# Reshaping a nanobody against MXAN_1931

The target is the nucleoid-associated protein MXAN_1931 from Myxococcus xanthus.

Target sequence: MPGVDLNYFIRQANKLTEKIEERKQQLAEESVEAKAGDGRVTVVANGIQEIRSIKIDKEAIDPNDTSMLEDLITAAVNAALASSRQHMQRELAKISGGVKIPGIT

Starting nanobody: EVQLVESGGRLVRTGGSLRLSCAASGFTVDDLAMGWFRQAPGKEREVVAAIARGIDRTWHADSVKGRFTISRDNAKNTVYLQMNSLKPEDTAVYYCAAAEWFSRYESLYLYWGQGTQVTVSS

The two are predicted to dock like this:
Amino acid sequence: MPGVDLNYFIRQANKLTEKIEERKQQLAEESVEAKAGDGRVTVVANGIQEIRSIKIDKEAIDPNDTSMLEDLITAAVNAALASSRQHMQRELAKISGGVKIPGIT
Amino acid sequence: EVQLVESGGRLVRTGGSLRLSCAASGFTVDDLAMGWFRQAPGKEREVVAAIARGIDRTWHADSVKGRFTISRDNAKNTVYLQMNSLKPEDTAVYYCAAAEWFSRYESLYLYWGQGTQVTVSS
Repeated sequence: MPGVDLNYFIRQANKLTEKIEERKQQLAEESVEAKAGDGRVTVVANGIQEIRSIKIDKEAIDPNDTSMLEDLITAAVNAALASSRQHMQRELAKISGGVKIPGIT
Repeated sequence: EVQLVESGGRLVRTGGSLRLSCAASGFTVDDLAMGWFRQAPGKEREVVAAIARGIDRTWHADSVKGRFTISRDNAKNTVYLQMNSLKPEDTAVYYCAAAEWFSRYESLYLYWGQGTQVTVSS
């Protein structure tokens, strides 16, 4: 069964790769937001771990001490990226049946 | 526990206007992405508009862009679809739906209303 099994396996892997790439293109258009500091910093990320926007309320800005704002931005960015990563992992697992493919999933 | 109830669907003339309402209970409408979908007789259900959770980011299908506007009223816990310049092809059952992610893909929407009928006469 050597040659036929290999060709079948390669064909199935190619089909799976195509479905995964299609879903990743859709994920780029999906988004979620994360907030820090009672909404004073809002970050939006898409489903492929790209930050799409950061909104900072003027009330969060202290020109004499920027460390609080930097902490809020860091928290909101990390939360948004974590949500994006988890969403991609869940959505690609639906396609792969839970099997991870190195370099793709 | 989570419920979405659409209302406002009725018969209107071509060129007319109509506002659909989606009253939510069991969650705050600002905490989920919300969408309007429609299903015409003999057709698959399609996305019409969506609004992101927590922010005023919206998306509208090309077929309704410039005519339909999705909006949110947090005080009334209600999502609206303002429909202007209605055409006979807008005739459909309209559904309100909610998802954790802002998306135009129906499969991500977890909660659905029962639908409200809109009929546009020529």

All structures and binding effects here are computed rather than measured, so they may be mistaken.

## CDR3 and neighbouring CDR1

The first trial makes the swap Y105D in the binder's CDR3 loop, and the predicted interface is about as good as the starting one. Y105 rests against the target's Q26 and E30. Aspartate trades that packing for a salt bridge to the target's R23, but also brings its negative charge near the target's E30 and E91.

Elsewhere, binder D31 pairs with target K35, binder I55 settles against target V44, and binder R57 takes over from R104 in bridging to target E29. The gains and costs seem to cancel. The starting design remains the incumbent, the best design so far and the one on which the next swap is made.

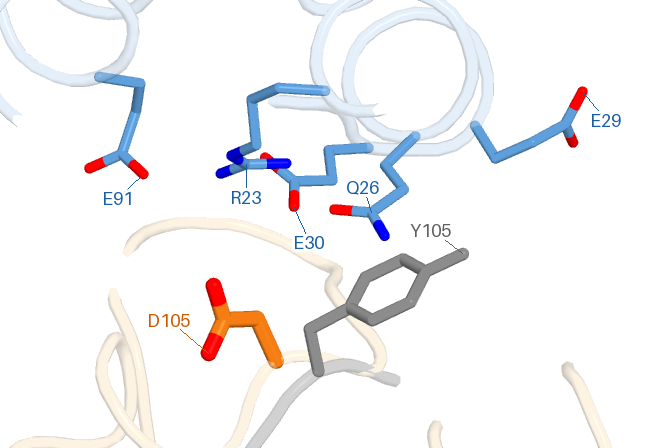
Y105D, with the old side chain in gray, the new one in orange, and target residues R23, Q26, E29, E30 and E91 in blue. Each close-up shows one of several predicted models, with close polar atoms joined by dashes; the text follows the consensus of the predictions, so the two can differ.

Given W101H, also in CDR3, binding is expected to be greatly diminished. W101 lies against a broad patch of the target, made of E30, S31, V32, N46 and G47 along with the helix residues S83, S84 and H87. With histidine there, the nanobody cannot be placed reliably on the target. The smaller, more polar ring probably cannot cover the surface that tryptophan spans.

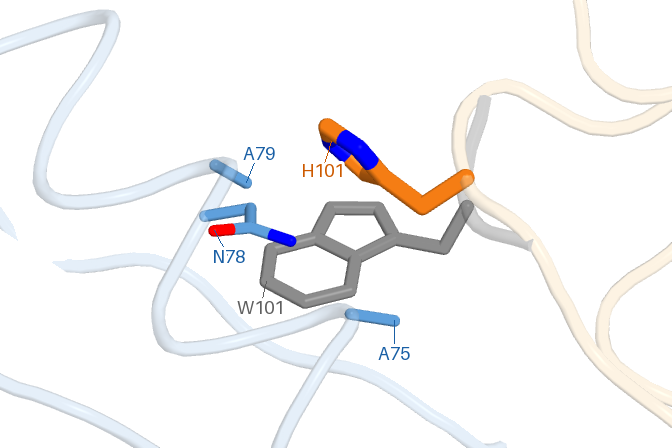
W101H, with the old binder laid onto the new pose and target residues A75, N78 and A79 drawn.

Under V29I, in CDR1, predicted binding is preserved. Neither valine nor the slightly larger isoleucine keeps a contact with the target, which fits the tie. Farther off, binder Y105 shifts its packing from target Q26 to R23, and binder R57 comes near the similarly charged target R52. The swap is not kept.

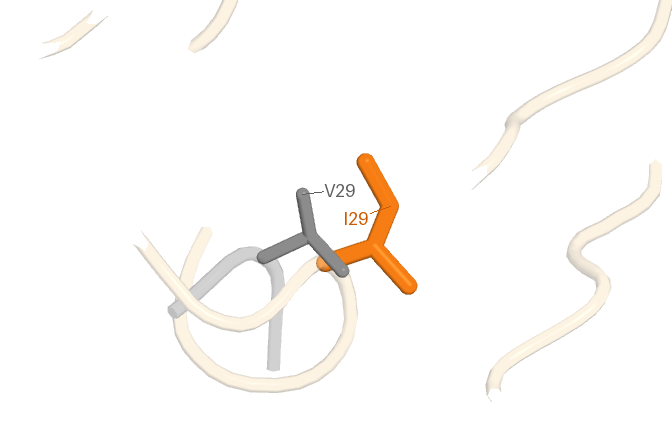
V29I, with no target residue close enough to be drawn.

Against the incumbent, the CDR3 swap S103T likely loses on predicted binding. S103 sits against the target's E30 and hydrogen-bonds to it, whereas the threonine variant has no dependable pose. Threonine keeps the hydroxyl but adds a methyl group, so the spot may be too tight for a branched side chain. Serine stays.

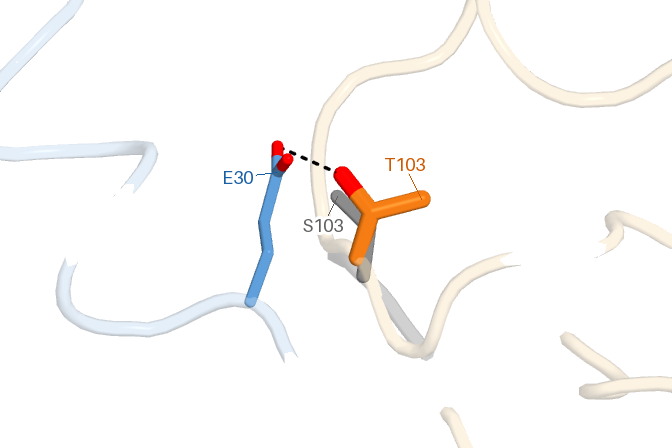
S103T beside the target's E30.

## CDR2 and the target's strands

With I55N in CDR2, modelled engagement with the target remains about steady. Isoleucine only grazes the target's T42 and V44, and asparagine is just as lightly involved with E33 and V44. Binder R57 again approaches target R52. In this design, position 55 seems to have little contact to lose, and the incumbent keeps its isoleucine.

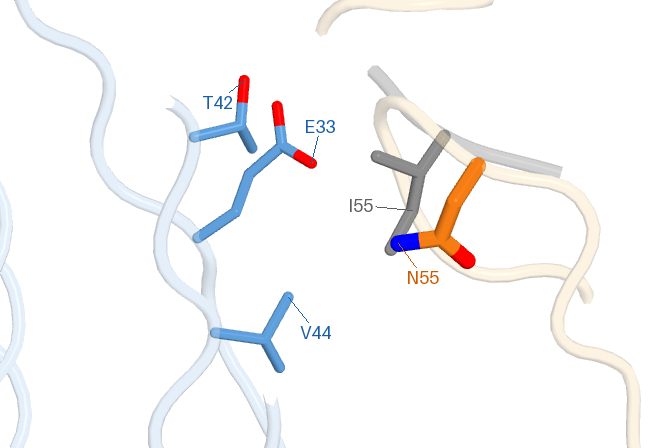
I55N with target residues E33, T42 and V44.

The next trial combines G54S/F102Y/Y105D, and the predicted interface is slightly better than the incumbent's. In CDR2, G54 only brushes the target's E33 and K35, while S54 makes a backbone hydrogen bond to E33. In CDR3, Y102 keeps the backbone-to-backbone hydrogen bond that F102 makes with target S31. D105 gives up the tyrosine's packing and sits near the like charge of target E30, and binder R104 loses its salt bridge to target E29.

The new bond to E33 is a plausible source of the gain, especially as Y105D alone was a tie, but no single swap can be credited. All three are carried forward.

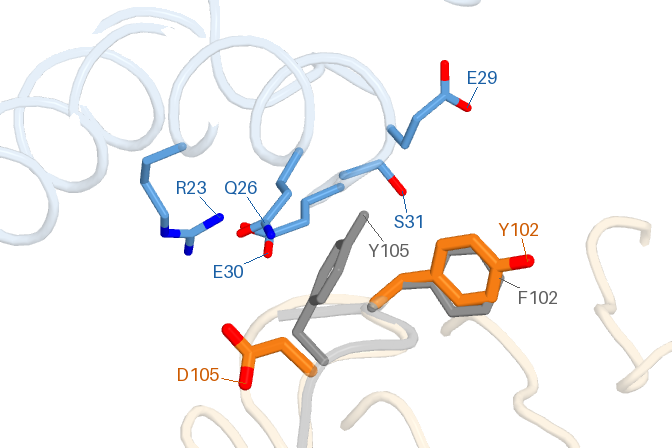
Y105D and F102Y with target residues R23, Q26, E29, E30 and S31.

Given R53A in CDR2, binding is expected to improve greatly. R53 lies against the target's E33, but its positive charge is also close to the target's K35. Alanine hardly reaches E33, yet with it in place, binder I55 gains a backbone hydrogen bond to E33 and packs against target V44.

Removing the arginine probably relieves repulsion and lets the loop settle onto the target's strands. A side chain can touch the target and still cost more than it contributes. R53A joins the incumbent.

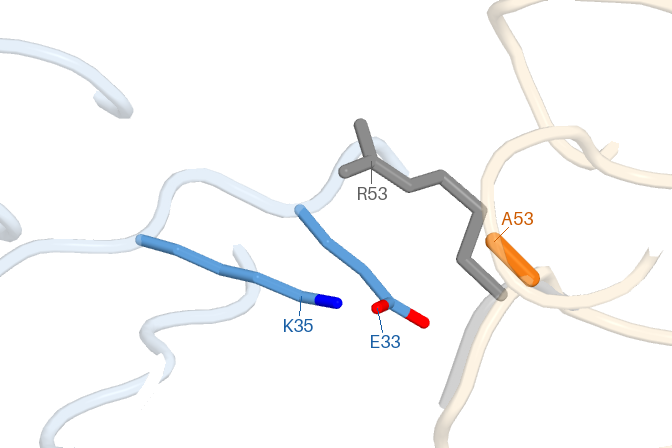
R53A with the target's E33 and K35.

## Around the three loops

Under D31Q, in CDR1, predicted binding is slightly improved. The swap removes a negative charge, but neither aspartate nor glutamine holds a lasting contact with the target in this design, so the contacts do not explain the gain. D31Q is carried forward.

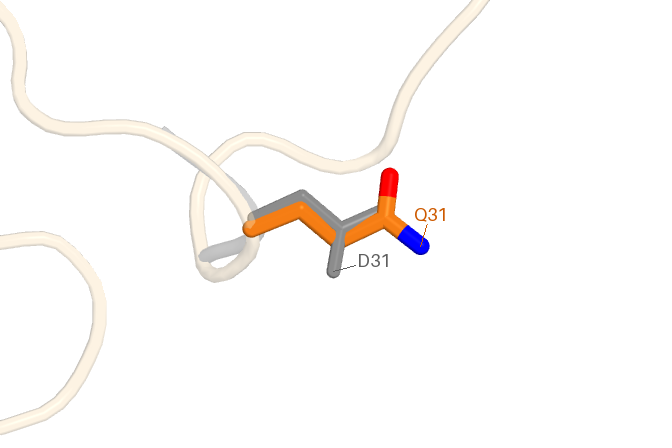
D31Q, with no target residue near enough to appear.

Against the incumbent, L108W in CDR3 is predicted to lose heavily on binding. L108 leans on H87 in a target helix, the same histidine that binder W101 touches. With tryptophan at 108, no trustworthy arrangement of the complex emerges. A likely reading is that leucine suits the space beside H87 and the much bulkier ring does not. Leucine is retained.

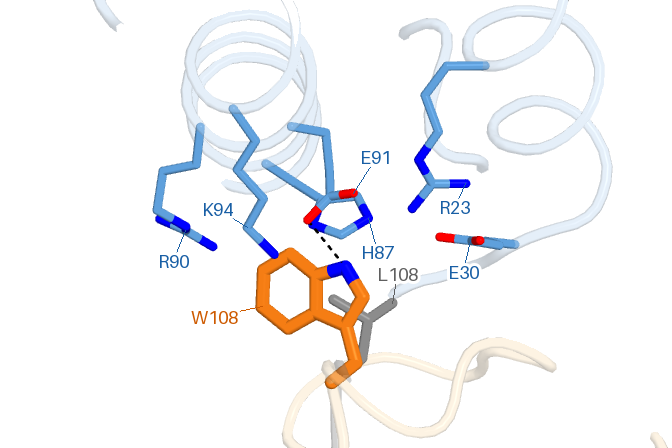
L108W with target residues R23, E30, H87, R90, E91 and K94.

With I55G/R57S/D105T, modelled engagement fades slightly. In the incumbent, I55 has its backbone bond to target E33 and packs against E33 and V44, while R57 holds target E29 through a salt bridge and a hydrogen bond to its backbone. Neither G55 nor S57 keeps a stable contact, and binder S54 also loses a hydrogen bond to E33.

There are compensations. The incumbent's D105 bridges to target R23 but sits near the acidic E30 and E91, whereas neutral T105 hydrogen-bonds to E30. Binder A53 now packs against target E33, and binder D56 forms a salt bridge with target K55. These gains may explain why so much lost CDR2 contact costs so little. The incumbent stands.

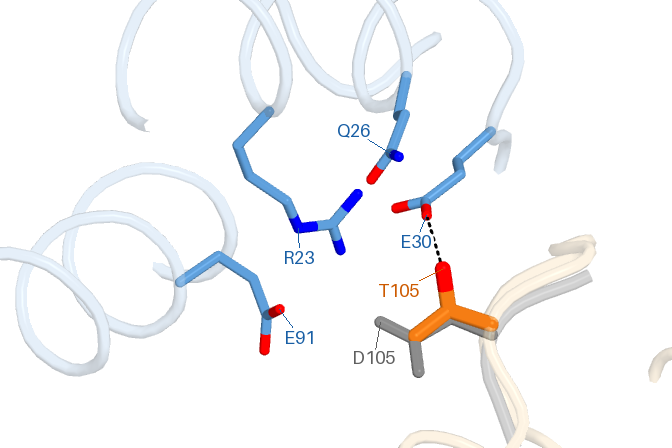
D105T with target residues R23, Q26, E30 and E91.

## CDR3 along the target's S31 and V32

For I55G/R57S/W101D, the predicted interface is far worse than the incumbent's. The swaps replace the CDR2 side chains that meet the target's E29, E33 and V44, along with the broadly packed tryptophan, and the resulting pose is too uncertain to read contacts from. The two CDR2 swaps were part of only a slight loss in the previous trial, so suspicion falls on W101D, which puts a small acid near the target's E30. This trial does not isolate it, however, and none of the swaps is kept.

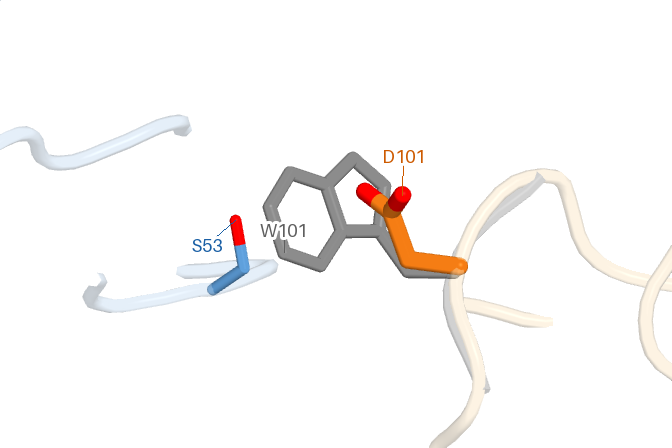
W101D, with the old binder laid onto the new pose and the target's S53 drawn.

Given W101V alone, expected binding is sharply diminished. Of the whole target patch that tryptophan covers, valine reaches only H87. CDR2 is affected too, as I55 loses its backbone bond to target E33 and R57 loses its bond to the backbone of target E29. Binder R104 gains packing and a salt bridge with E29, apparently too little to compensate.

Valine is hydrophobic, so that property alone does not seem to be enough. Together with the histidine and aspartate variants, this suggests that the site needs tryptophan's large, flat surface. W101 stays.

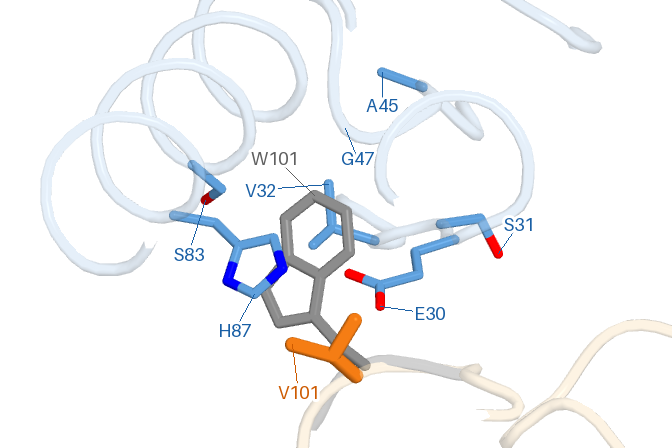
W101V with target residues E30, S31, V32, A45, G47, S83 and H87.

Under A53S/Y102W/D105P, predicted binding is severely impaired. S53 adds hydrogen bonding to target E33, and W102 preserves the backbone bond to target S31. P105, however, gives up the salt bridge to target R23 and only skims E30, while binder R57 loses its bond to the backbone of target E29.

Proline may constrain CDR3 unfavorably, or the larger side chains at 53 and 102 may fit poorly, but the effects cannot be separated. The extra hydrogen bonding does not rescue the combination, and it is dropped.

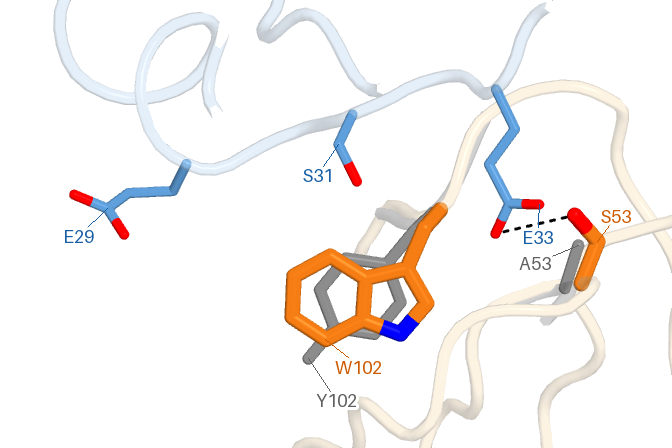
Y102W and A53S with target residues E29, S31 and E33.

Against the incumbent, E100H likely loses on computed binding. E100 packs against the target's V32, whereas histidine makes only glancing contact with S31 and V32. Glutamate's flexible carbon chain may lie against the valine more easily than a rigid ring can. The swap is not adopted.

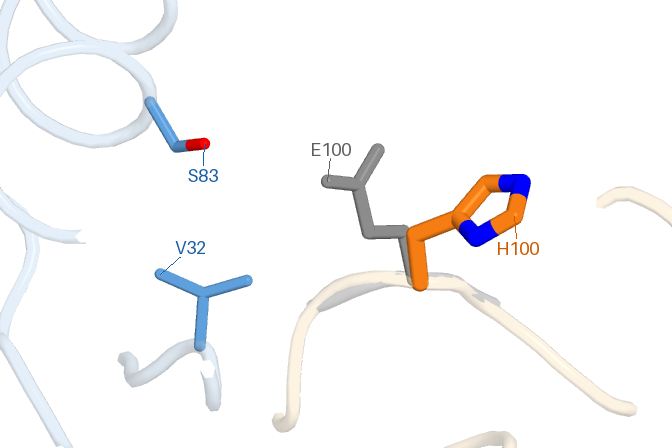
E100H with the target's V32 and S83.

## The whole interface

The best design overall carries D31Q/R53A/G54S/F102Y/Y105D. It is predicted to bind far better than the starting nanobody, and its interface is modelled with confidence.

Final nanobody: EVQLVESGGRLVRTGGSLRLSCAASGFTVDQLAMGWFRQAPGKEREVVAAIAASIDRTWHADSVKGRFTISRDNAKNTVYLQMNSLKPEDTAVYYCAAAEWYSRDESLYLYWGQGTQVTVSS

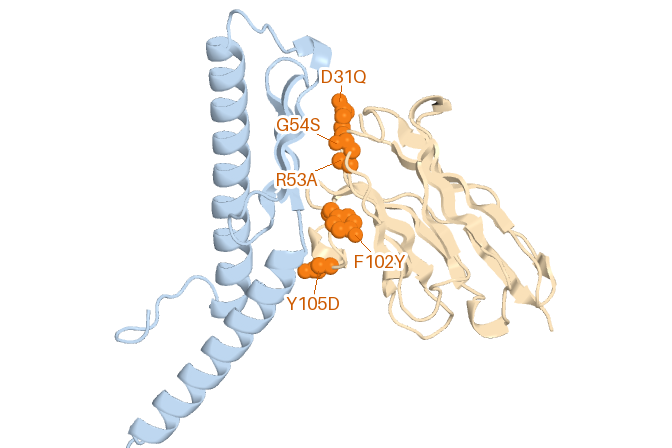
The final complex, with the target in pale blue, the binder in pale orange, and the side chains that differ from the start as orange spheres.

The predictions favor a CDR3 built around W101, whose large ring spans the target from E30, S31 and V32 across N46 and G47 to S84 and H87. Around it, they favor glutamate at 100 against target V32, a small serine at 103 bonded to target E30, and leucine at 108 against target H87. Position 102 bonds to target S31 through its backbone, with either phenylalanine or tyrosine. Position 105 accepts tyrosine or aspartate about equally, perhaps because aspartate's attraction to target R23 is offset by the nearby acids.

In CDR2, the predictions favor a small, uncharged alanine at 53, with S54 and I55 hydrogen-bonded to target E33, I55 packed against V44, and R57 paired with E29.

They argue against a long, positive side chain at 53 near the target's K35, a smaller residue at 101, extra bulk at 103 or 108, and histidine at 100. Trimming 55 and 57 or placing proline at 105 also looks unpromising, though those swaps were tried only alongside others.